# Mutations in a minibinder against the S4 domain-containing protein YaaA

Target, YaaA: MVQKIKIDTEYITLGQFLKLAELIDSGGMAKWFLSEYEIKVNGQQDQRRGRKLRAGDKISIQNAGSFEIV

Starting binder, 91 residues: MSEEEILQLFRRITLKIILKLIRKYEKKIKKIAGNRRKLRKLLRKVIRKFRRIFRRIVRRYPIPEELKEQILRENIKEASEQLERFFERRE

Here is the predicted structure of the unmutated complex.
Amino acid sequence: MVQKIKIDTEYITLGQFLKLAELIDSGGMAKWFLSEYEIKVNGQQDQRRGRKLRAGDKISIQNAGSFEIV
Amino acid sequence: MSEEEILQLFRRITLKIILKLIRKYEKKIKKIAGNRRKLRKLLRKVIRKFRRIFRRIVRRYPIPEELKEQILRENIKEASEQLERFFERRE
């Protein structure tokens, strides 16, 4: 199952995405989450809090499933 | 459902419980940030809650007992270590 995450801006950062996807509640949790769980963006591992995500990007997160930016 | 699919299911359940517990205690953790003694006391409480919740879920699942034991051992250890690292960032 792929969860769609709608954005109103040109992009959001990976950290903002984690909050929007309800995987974290605060920016403080982002560092911890990124240190604990493998994330792939369009099939390539990316653990950068500041990675820009745009409509059409696909995110796979260890133990949390798959997401698409729309 | 294959054994690998069952193991993956419980890894997802573990993540969900960890996130729920962090959300539940976030304000208290913030209030006692920097207080190593209070943080470690709270950590022990949160780990106990994880064990209780996770055991209840695993106990009800219709799988062989030896697989339940593996799931409990591996996920409780992993969750405890992840929660410990979370609290360490607040010390």
């Amino acid at each position: 199952m792929v969860q769609k995450i709608k954005i109103d801006t040109e992009y959001i950062t990976l950290g903002q995405f984690l909050k929007l996807a309800e995987l974290i509640d605060s920016g403080g949790m982002a560092k911890w989450f990124l240190s604990e769980y493998e994330i792939k963006v369009n099939g390539q591992q990316d653990q950068r809090r500041g990675r820009k995500l745009r409509a059409g990007d696909k995110i796979s997160i260890q133990n949390a499933g798959s997401f698409e930016i729309v | 459902m294959s054994e690998e699919e069952i193991l993956q299911l419980f890894r997802r359940i573990t993540l969900k419980i960890i996130l729920k517990l962090i959300r539940k205690y976030e304000k208290k953790i913030k209030k006692i940030a920097g207080n190593r003694r209070k943080l470690r006391k709270l950590l022990r409480k949160v780990i106990r809650k994880f064990r209780r919740i996770f055991r209840r879920i695993v106990r009800r699942y219709p799988i062989p007992e030896e697989l339940k034991e593996q799931i409990l051992r591996e996920n409780i250890k992993e969750a405890s270590e992840q929660l410990e690292r979370f609290f360490e960032r607040r010390e």

The site on YaaA centres on a helix bearing Met29, Lys31, Trp32 and Glu36. Target residues Glu22 to Ser26 form a loop before it, Tyr37 follows it, and Asn63 and Ala64 lie nearby. The binder meets this surface with helices 1 and 3.

All structures and effects here are computed rather than measured, and each outcome comes from comparing predicted interfaces. Every design adds one mutation to the running best, initially the starting binder.

## Design 1: p.Arg23Asn

Binder Arg23, in helix 1, hydrogen-bonds to the backbone of target Glu22 and lies against target Asp25, forming a salt bridge. How would you characterise the effect of p.Arg23Asn?

Unfavourable: predicted binding suffers. The variant cannot be placed confidently on the target. Asparagine is neutral, and probably too short to replace arginine at this acidic loop.

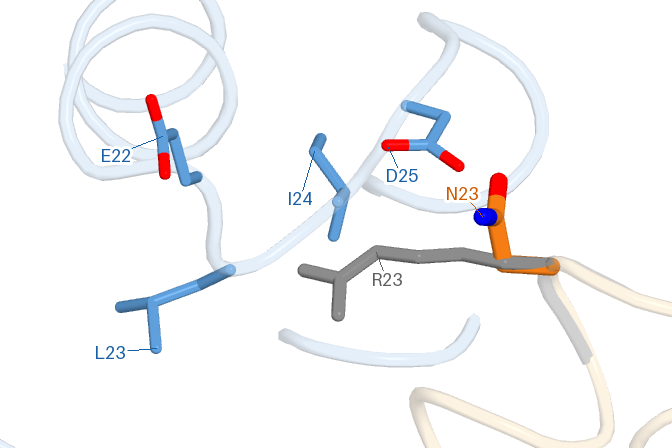
The p.Arg23Asn variant laid onto the earlier pose, with the old side chain gray, the new one orange and target Glu22, Leu23, Ile24 and Asp25 blue. Dashes in these pictures mark polar contacts in a single prediction; only those that persist from model to model count as bonds in the text.

## Design 2: p.Arg23Glu

The mutation p.Arg23Glu reverses the charge of the binder residue that holds target Glu22 and Asp25. Does it leave affinity intact?

No, predicted affinity drops. No reliable pose emerges, but glutamate cannot donate arginine's hydrogen bond and would likely repel Asp25.

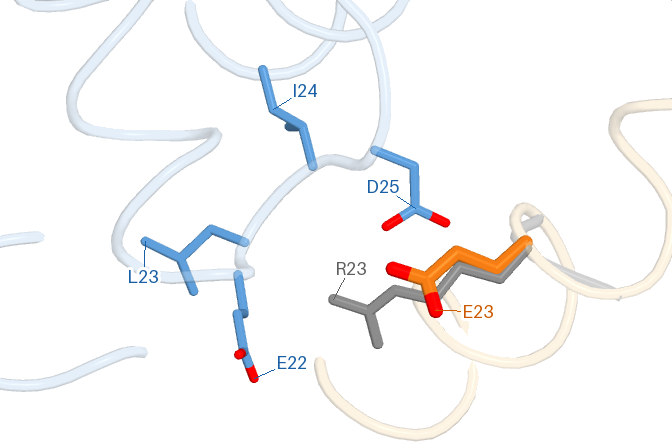
The p.Arg23Glu variant laid onto the earlier pose, beside target Glu22 to Asp25.

## Design 3: p.Ile22Val

Binder Ile22, in helix 1, rests against target Met29 and Trp32. Is p.Ile22Val, which removes one carbon, bad news for binding?

Neither good nor bad, by prediction, so the running best keeps isoleucine. Val22 touches Met29 but not Trp32. Binder Leu19 now reaches target Trp32 and Phe33, binder Glu26 hydrogen-bonds to target Ser26, and binder Gln82 loses its hydrogen bond to target Glu36. These changes may roughly cancel.

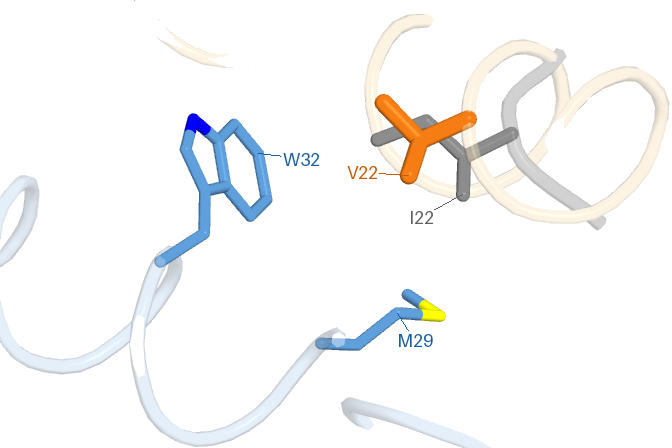
Close-up of p.Ile22Val with target Met29 and Trp32.

## Design 4: p.Arg89Met

Binder Arg89, in helix 3, lies against target Lys31 and Trp32 and hydrogen-bonds to target Ser35. Does p.Arg89Met gain or lose affinity compared with the running best?

It gains predicted affinity and is carried forward. Met89 keeps the packing and gives up the hydrogen bond. Plausibly, methionine supplies a flexible nonpolar chain without putting a positive charge beside Lys31.

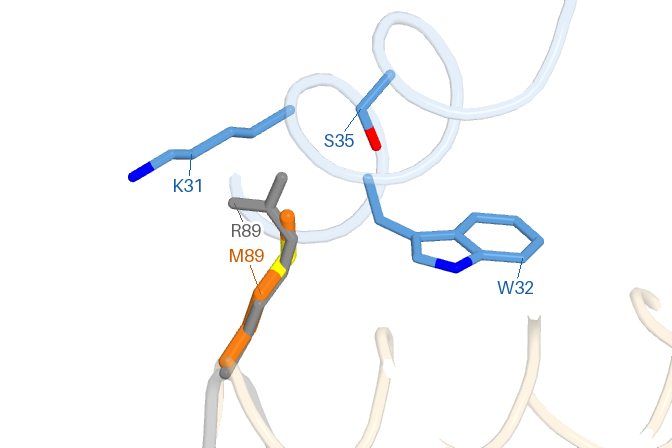
Close-up of p.Arg89Met with target Lys31, Trp32 and Ser35.

## Design 5: p.Gln82Leu

Binder Gln82, in helix 3, has a backbone hydrogen bond with target Trp32, hydrogen-bonds to target Glu36 and Tyr37, and leans on Glu36. Is p.Gln82Leu a gain or a loss, in your view?

Seemingly a large loss in predicted binding. The binder's placement becomes uncertain. Leucine's side chain makes no hydrogen bonds, so it probably leaves the polar groups of Glu36 and Tyr37 without a partner.

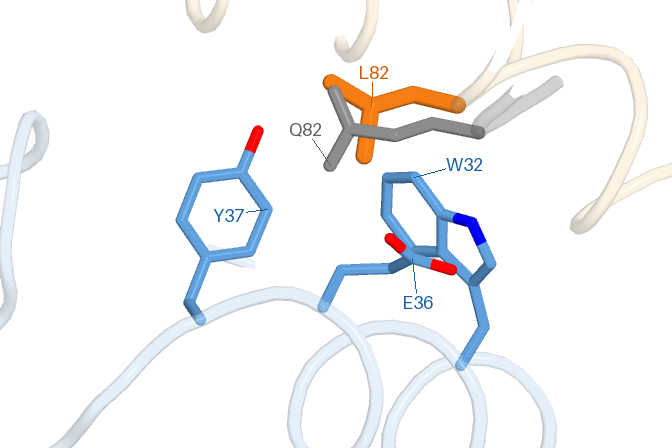
Close-up of p.Gln82Leu with target Trp32, Glu36 and Tyr37.

## Design 6: p.Ile22Glu

The mutation p.Ile22Glu puts a carboxylate where binder Ile22 meets target Met29 and Trp32. Does it make a better or a worse binder?

A far worse binder is predicted, with no dependable pose. Burying a charge against these hydrophobic side chains would likely strip it of water and offer little in return.

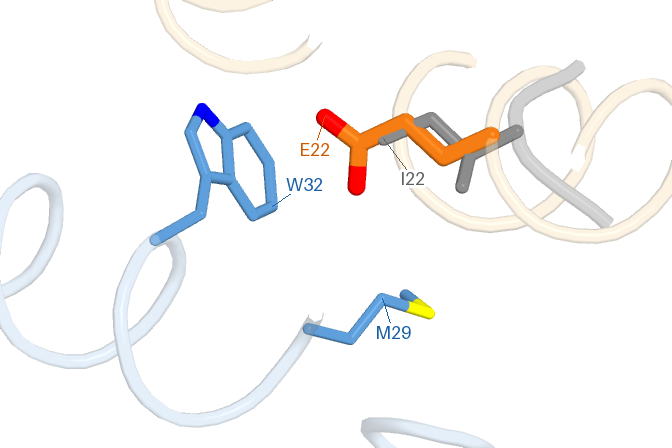
The p.Ile22Glu variant laid onto the earlier pose, beside target Met29 and Trp32.

## Design 7: p.Arg12Val

In the running best, binder Arg12 of helix 1 touches target Asn63. What effect does p.Arg12Val have on binding?

A favourable one: predicted binding improves, and Val12 joins Met89 in the running best. Valine still touches Asn63, while binder Arg90 gains a hydrogen bond to the backbone of target Gly28. A compact side chain apparently suffices here, though the local contacts do not explain the gain.

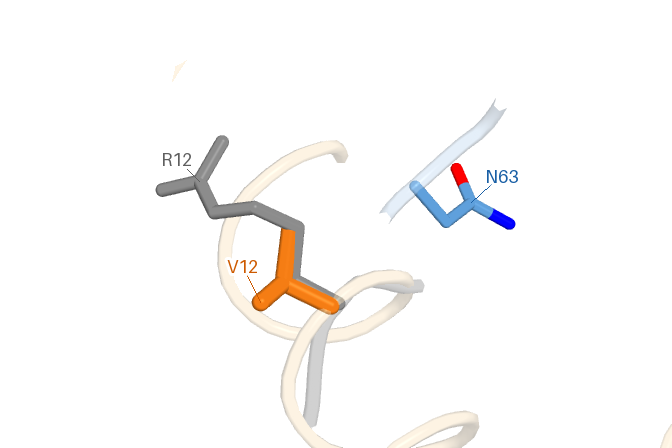
Close-up of p.Arg12Val with target Asn63.

## Design 8: p.Arg11Gln

Neighbouring binder Arg11 only grazes target Asn63 in the running best. Does p.Arg11Gln leave affinity intact?

No, computed affinity drops. Gln11 brushes Asn63 just as lightly, so the contacts offer no explanation. One possibility is that arginine's charge helps at a distance, given the site's acidic residues.

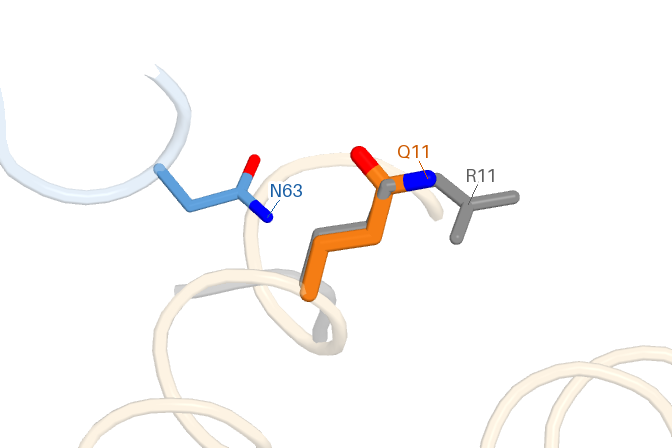
Close-up of p.Arg11Gln with target Asn63.

## Design 9: p.Leu19Lys

Binder Leu19, in helix 1, nestles against target Leu23. Is p.Leu19Lys bad news for binding?

Yes, the prediction is very bad news. Lys19 leaves Leu23 for target Ile24, Asp25 and Met29, forming a salt bridge with Asp25 and a hydrogen bond to the backbone of target Glu22. Target Asn63 gains contact with binder Arg11 but loses binder Gln8, Val12 and Leu15, and binder Glu78 comes near the like-charged target Glu36. The new polar bonds apparently cannot repay the lost leucine packing and the disturbance elsewhere.

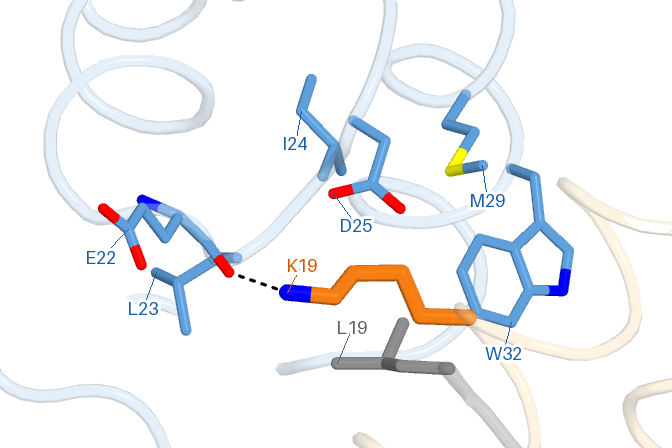
Close-up of p.Leu19Lys with target Glu22 to Asp25, Met29 and Trp32.

## Design 10: p.Met89Trp

Binder Met89 sits against target Lys31 and Trp32. Does p.Met89Trp gain or lose affinity relative to the running best?

It loses a great deal of predicted affinity. Trp89 keeps those neighbours and adds target Ser35, so the contacts alone do not account for the loss. A bulky, rigid ring may fit poorly where methionine can bend.

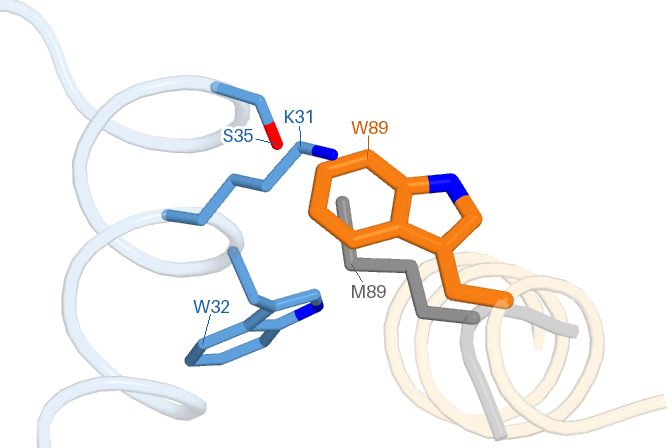
Close-up of p.Met89Trp with target Lys31, Trp32 and Ser35.

## Design 11: p.Leu19Trp

The mutation p.Leu19Trp enlarges the hydrophobic binder side chain that meets target Leu23. Would you call it a gain or a loss?

Seemingly a heavy loss in modelled binding. The complex has no trustworthy arrangement. Tryptophan is probably too large for the space leucine fills.

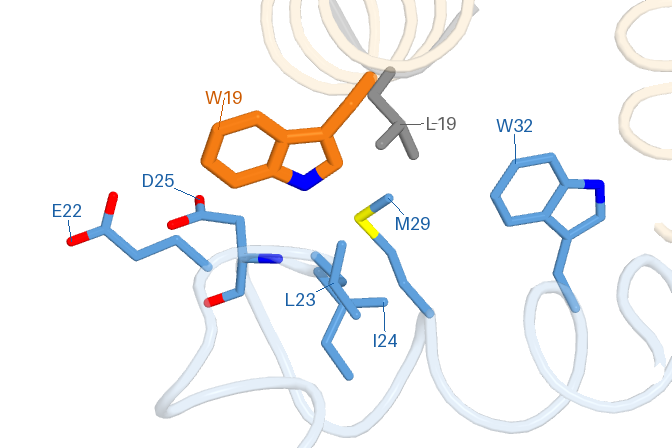
Close-up of p.Leu19Trp with target Glu22 to Asp25, Met29 and Trp32.

## Design 12: p.Leu19Val

With p.Leu19Val, the binder side chain touching target Leu23 shrinks instead. Is the result a better or a worse binder?

A worse binder, by prediction. Val19 trades Leu23 for target Ile24, Asp25 and Met29. Target Asn63 again loses binder Gln8, Val12 and Leu15 while gaining Arg11, and Val12 moves onto target Ala64. Together, the variants at position 19 suggest that leucine's particular shape seats helix 1.

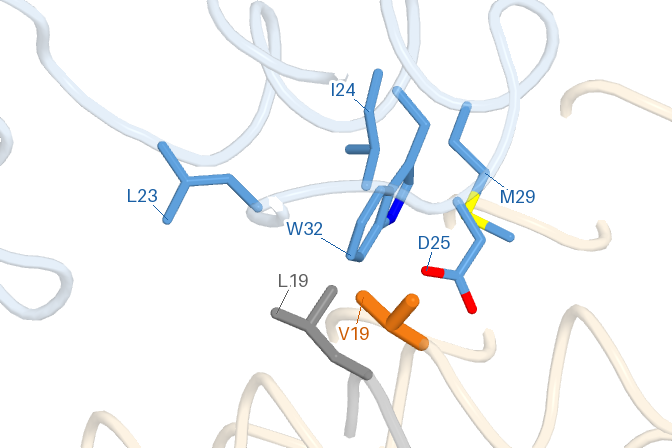
Close-up of p.Leu19Val with target Leu23 to Asp25, Met29 and Trp32.

## Design 13: p.Phe86Val

Binder Phe86, in helix 3, presses against target Met29 and Trp32. How would you characterise the effect of p.Phe86Val?

Strongly unfavourable: predicted binding suffers greatly, and the pose is left in doubt. Valine is hydrophobic but probably too small to cover the surface that the ring covers.

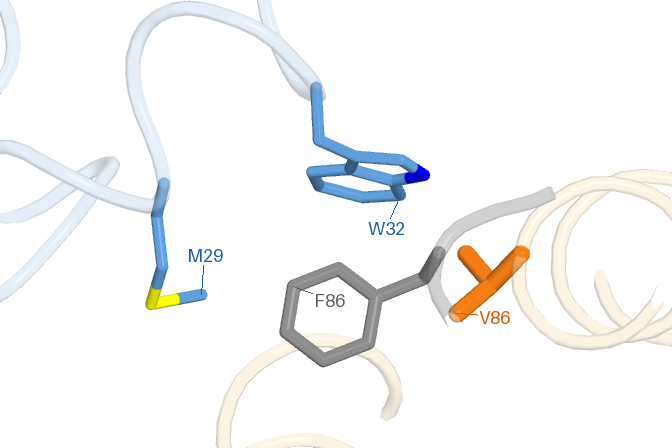
Close-up of p.Phe86Val with target Met29 and Trp32.

## Design 14: p.Arg23Leu

The mutation p.Arg23Leu puts a nonpolar side chain where binder Arg23 bonds to target Glu22 and Asp25. Does affinity stay intact?

No, predicted affinity drops sharply. The new leucine touches Asp25 without the salt bridge or the hydrogen bond to Glu22. Binder Leu19 gains contact with target Trp32, and binder Gln82 loses its hydrogen bond to target Glu36. Packing alone seems a poor substitute for arginine's polar bonds.

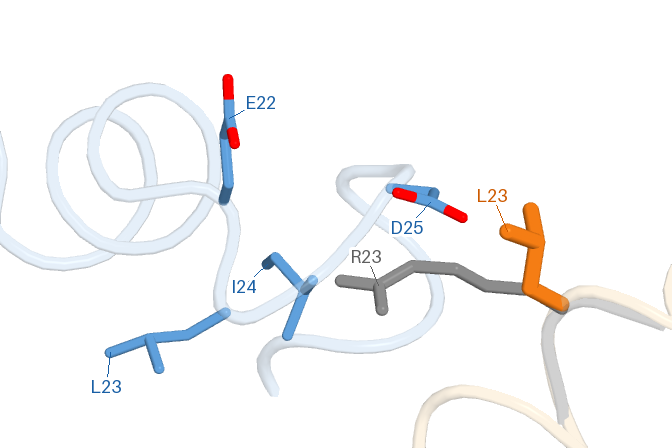
Close-up of p.Arg23Leu with target Glu22 to Asp25.

## Design 15: p.Phe86Glu

With p.Phe86Glu, an acid replaces the binder ring lying on target Met29 and Trp32. Is that bad news for binding?

Yes, very bad news for predicted binding. No convincing pose is found. As with valine, the aromatic packing is presumably lost, and a charge now faces a hydrophobic patch.

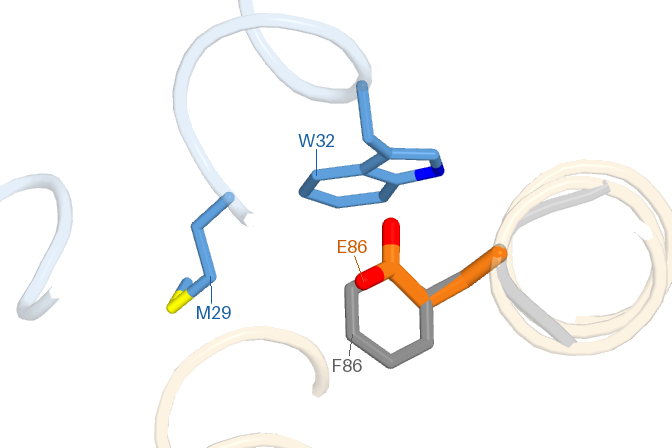
The p.Phe86Glu variant laid onto the earlier pose, beside target Met29 and Trp32.

## Design 16: p.Gln82Arg

Binder Gln82 is a neutral hydrogen-bond partner of target Trp32, Glu36 and Tyr37. Does p.Gln82Arg gain or lose affinity compared with the running best?

It gains predicted affinity, and Arg82 is carried forward with Val12 and Met89. Arginine keeps the backbone hydrogen bond with Trp32, lies along Glu36 and Tyr37, hydrogen-bonds to Glu36's backbone and forms a salt bridge with its side chain. Binder Arg85 also settles against Glu36. The added charge pairing likely outweighs the lost hydrogen bond to Tyr37.

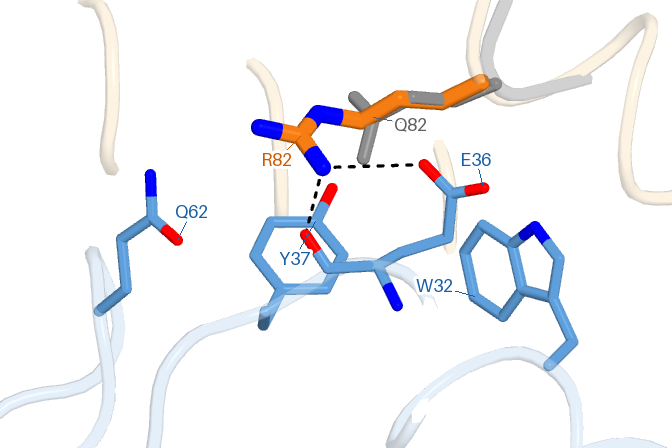
Close-up of p.Gln82Arg with target Trp32, Glu36, Tyr37 and Gln62.

## Design 17: p.Arg82Lys

Binder Arg82 now pairs with target Glu36 and contacts target Trp32 and Tyr37. Is p.Arg82Lys a gain or a loss, in your view?

Seemingly neither: predicted binding is a wash, and Arg82 stays. Lys82 makes the same contacts, which suggests that a long, positive side chain matters more than the exact charged group.

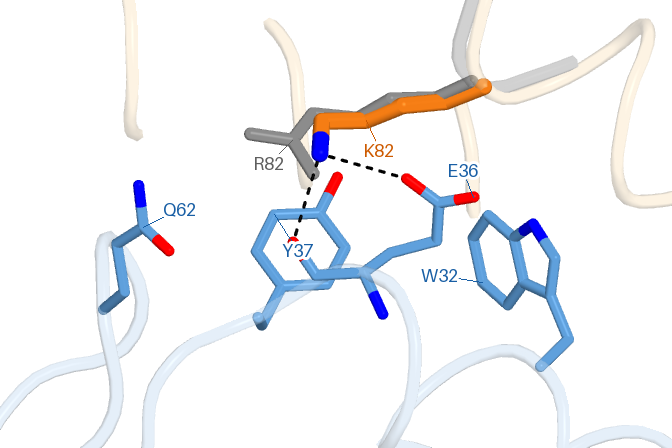
Close-up of p.Arg82Lys with target Trp32, Glu36, Tyr37 and Gln62.

## Design 18: p.Arg23Leu

With Arg82 in place, binder Arg23 still bonds to target Glu22 and Asp25. Does p.Arg23Leu make a better or a worse binder in this setting?

Again, a far worse binder is predicted. The leucine retains only packing against Asp25, and binder Leu15 loses touch with target Phe33. The added salt bridge on helix 3 apparently does not make the one on helix 1 dispensable.

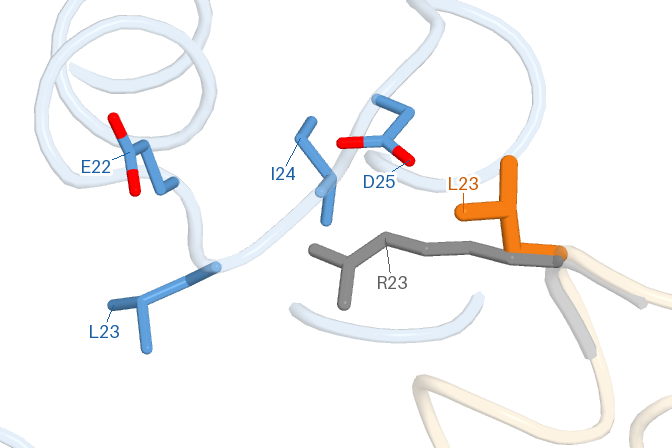
Close-up of p.Arg23Leu with target Glu22, Leu23, Ile24 and Asp25.

## The resulting binder

The best design overall carries p.Arg12Val, p.Gln82Arg and p.Arg89Met. Its interface is modelled with confidence, and its predicted binding is far better than that of the starting binder.

Its sequence: MSEEEILQLFRVITLKIILKLIRKYEKKIKKIAGNRRKLRKLLRKVIRKFRRIFRRIVRRYPIPEELKEQILRENIKEASERLERFFEMRE

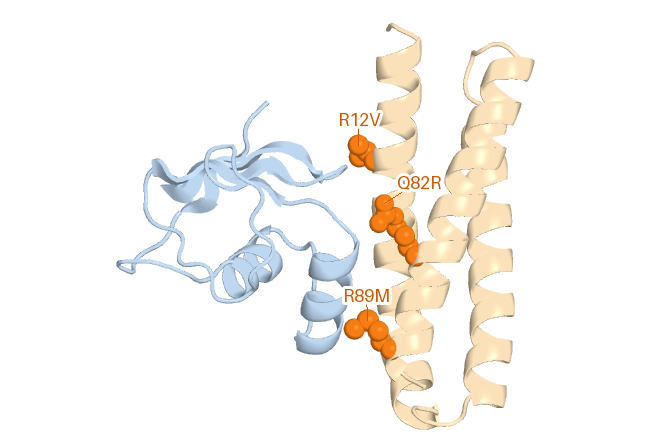
The whole final complex, with the target pale blue, the binder pale orange and the side chains that differ from the start as orange spheres.

## What YaaA wants from a binder

The predictions favour well-fitted hydrophobic side chains around target Met29 and Trp32: isoleucine or valine at binder position 22, phenylalanine at 86 and flexible methionine at 89. At binder position 19, facing target Leu23, leucine does better than the smaller, larger and charged alternatives tried.

On either side of this patch, they favour long, positive side chains: binder Arg23 for target Asp25 and the Glu22 backbone, and arginine or lysine at binder position 82 for target Glu36. Near target Asn63, they prefer binder Val12 and Arg11, for less clear reasons. Binder Leu15, Ile18 and Arg85 also line the interface but are untested.

They disfavour acids at binder positions 22 and 86, a small side chain at 86, tryptophan at 19 or 89, leucine at 82 and loss of the positive charge at 23. Extra contacts alone, as Lys19 and Trp89 show, do not ensure better predicted binding.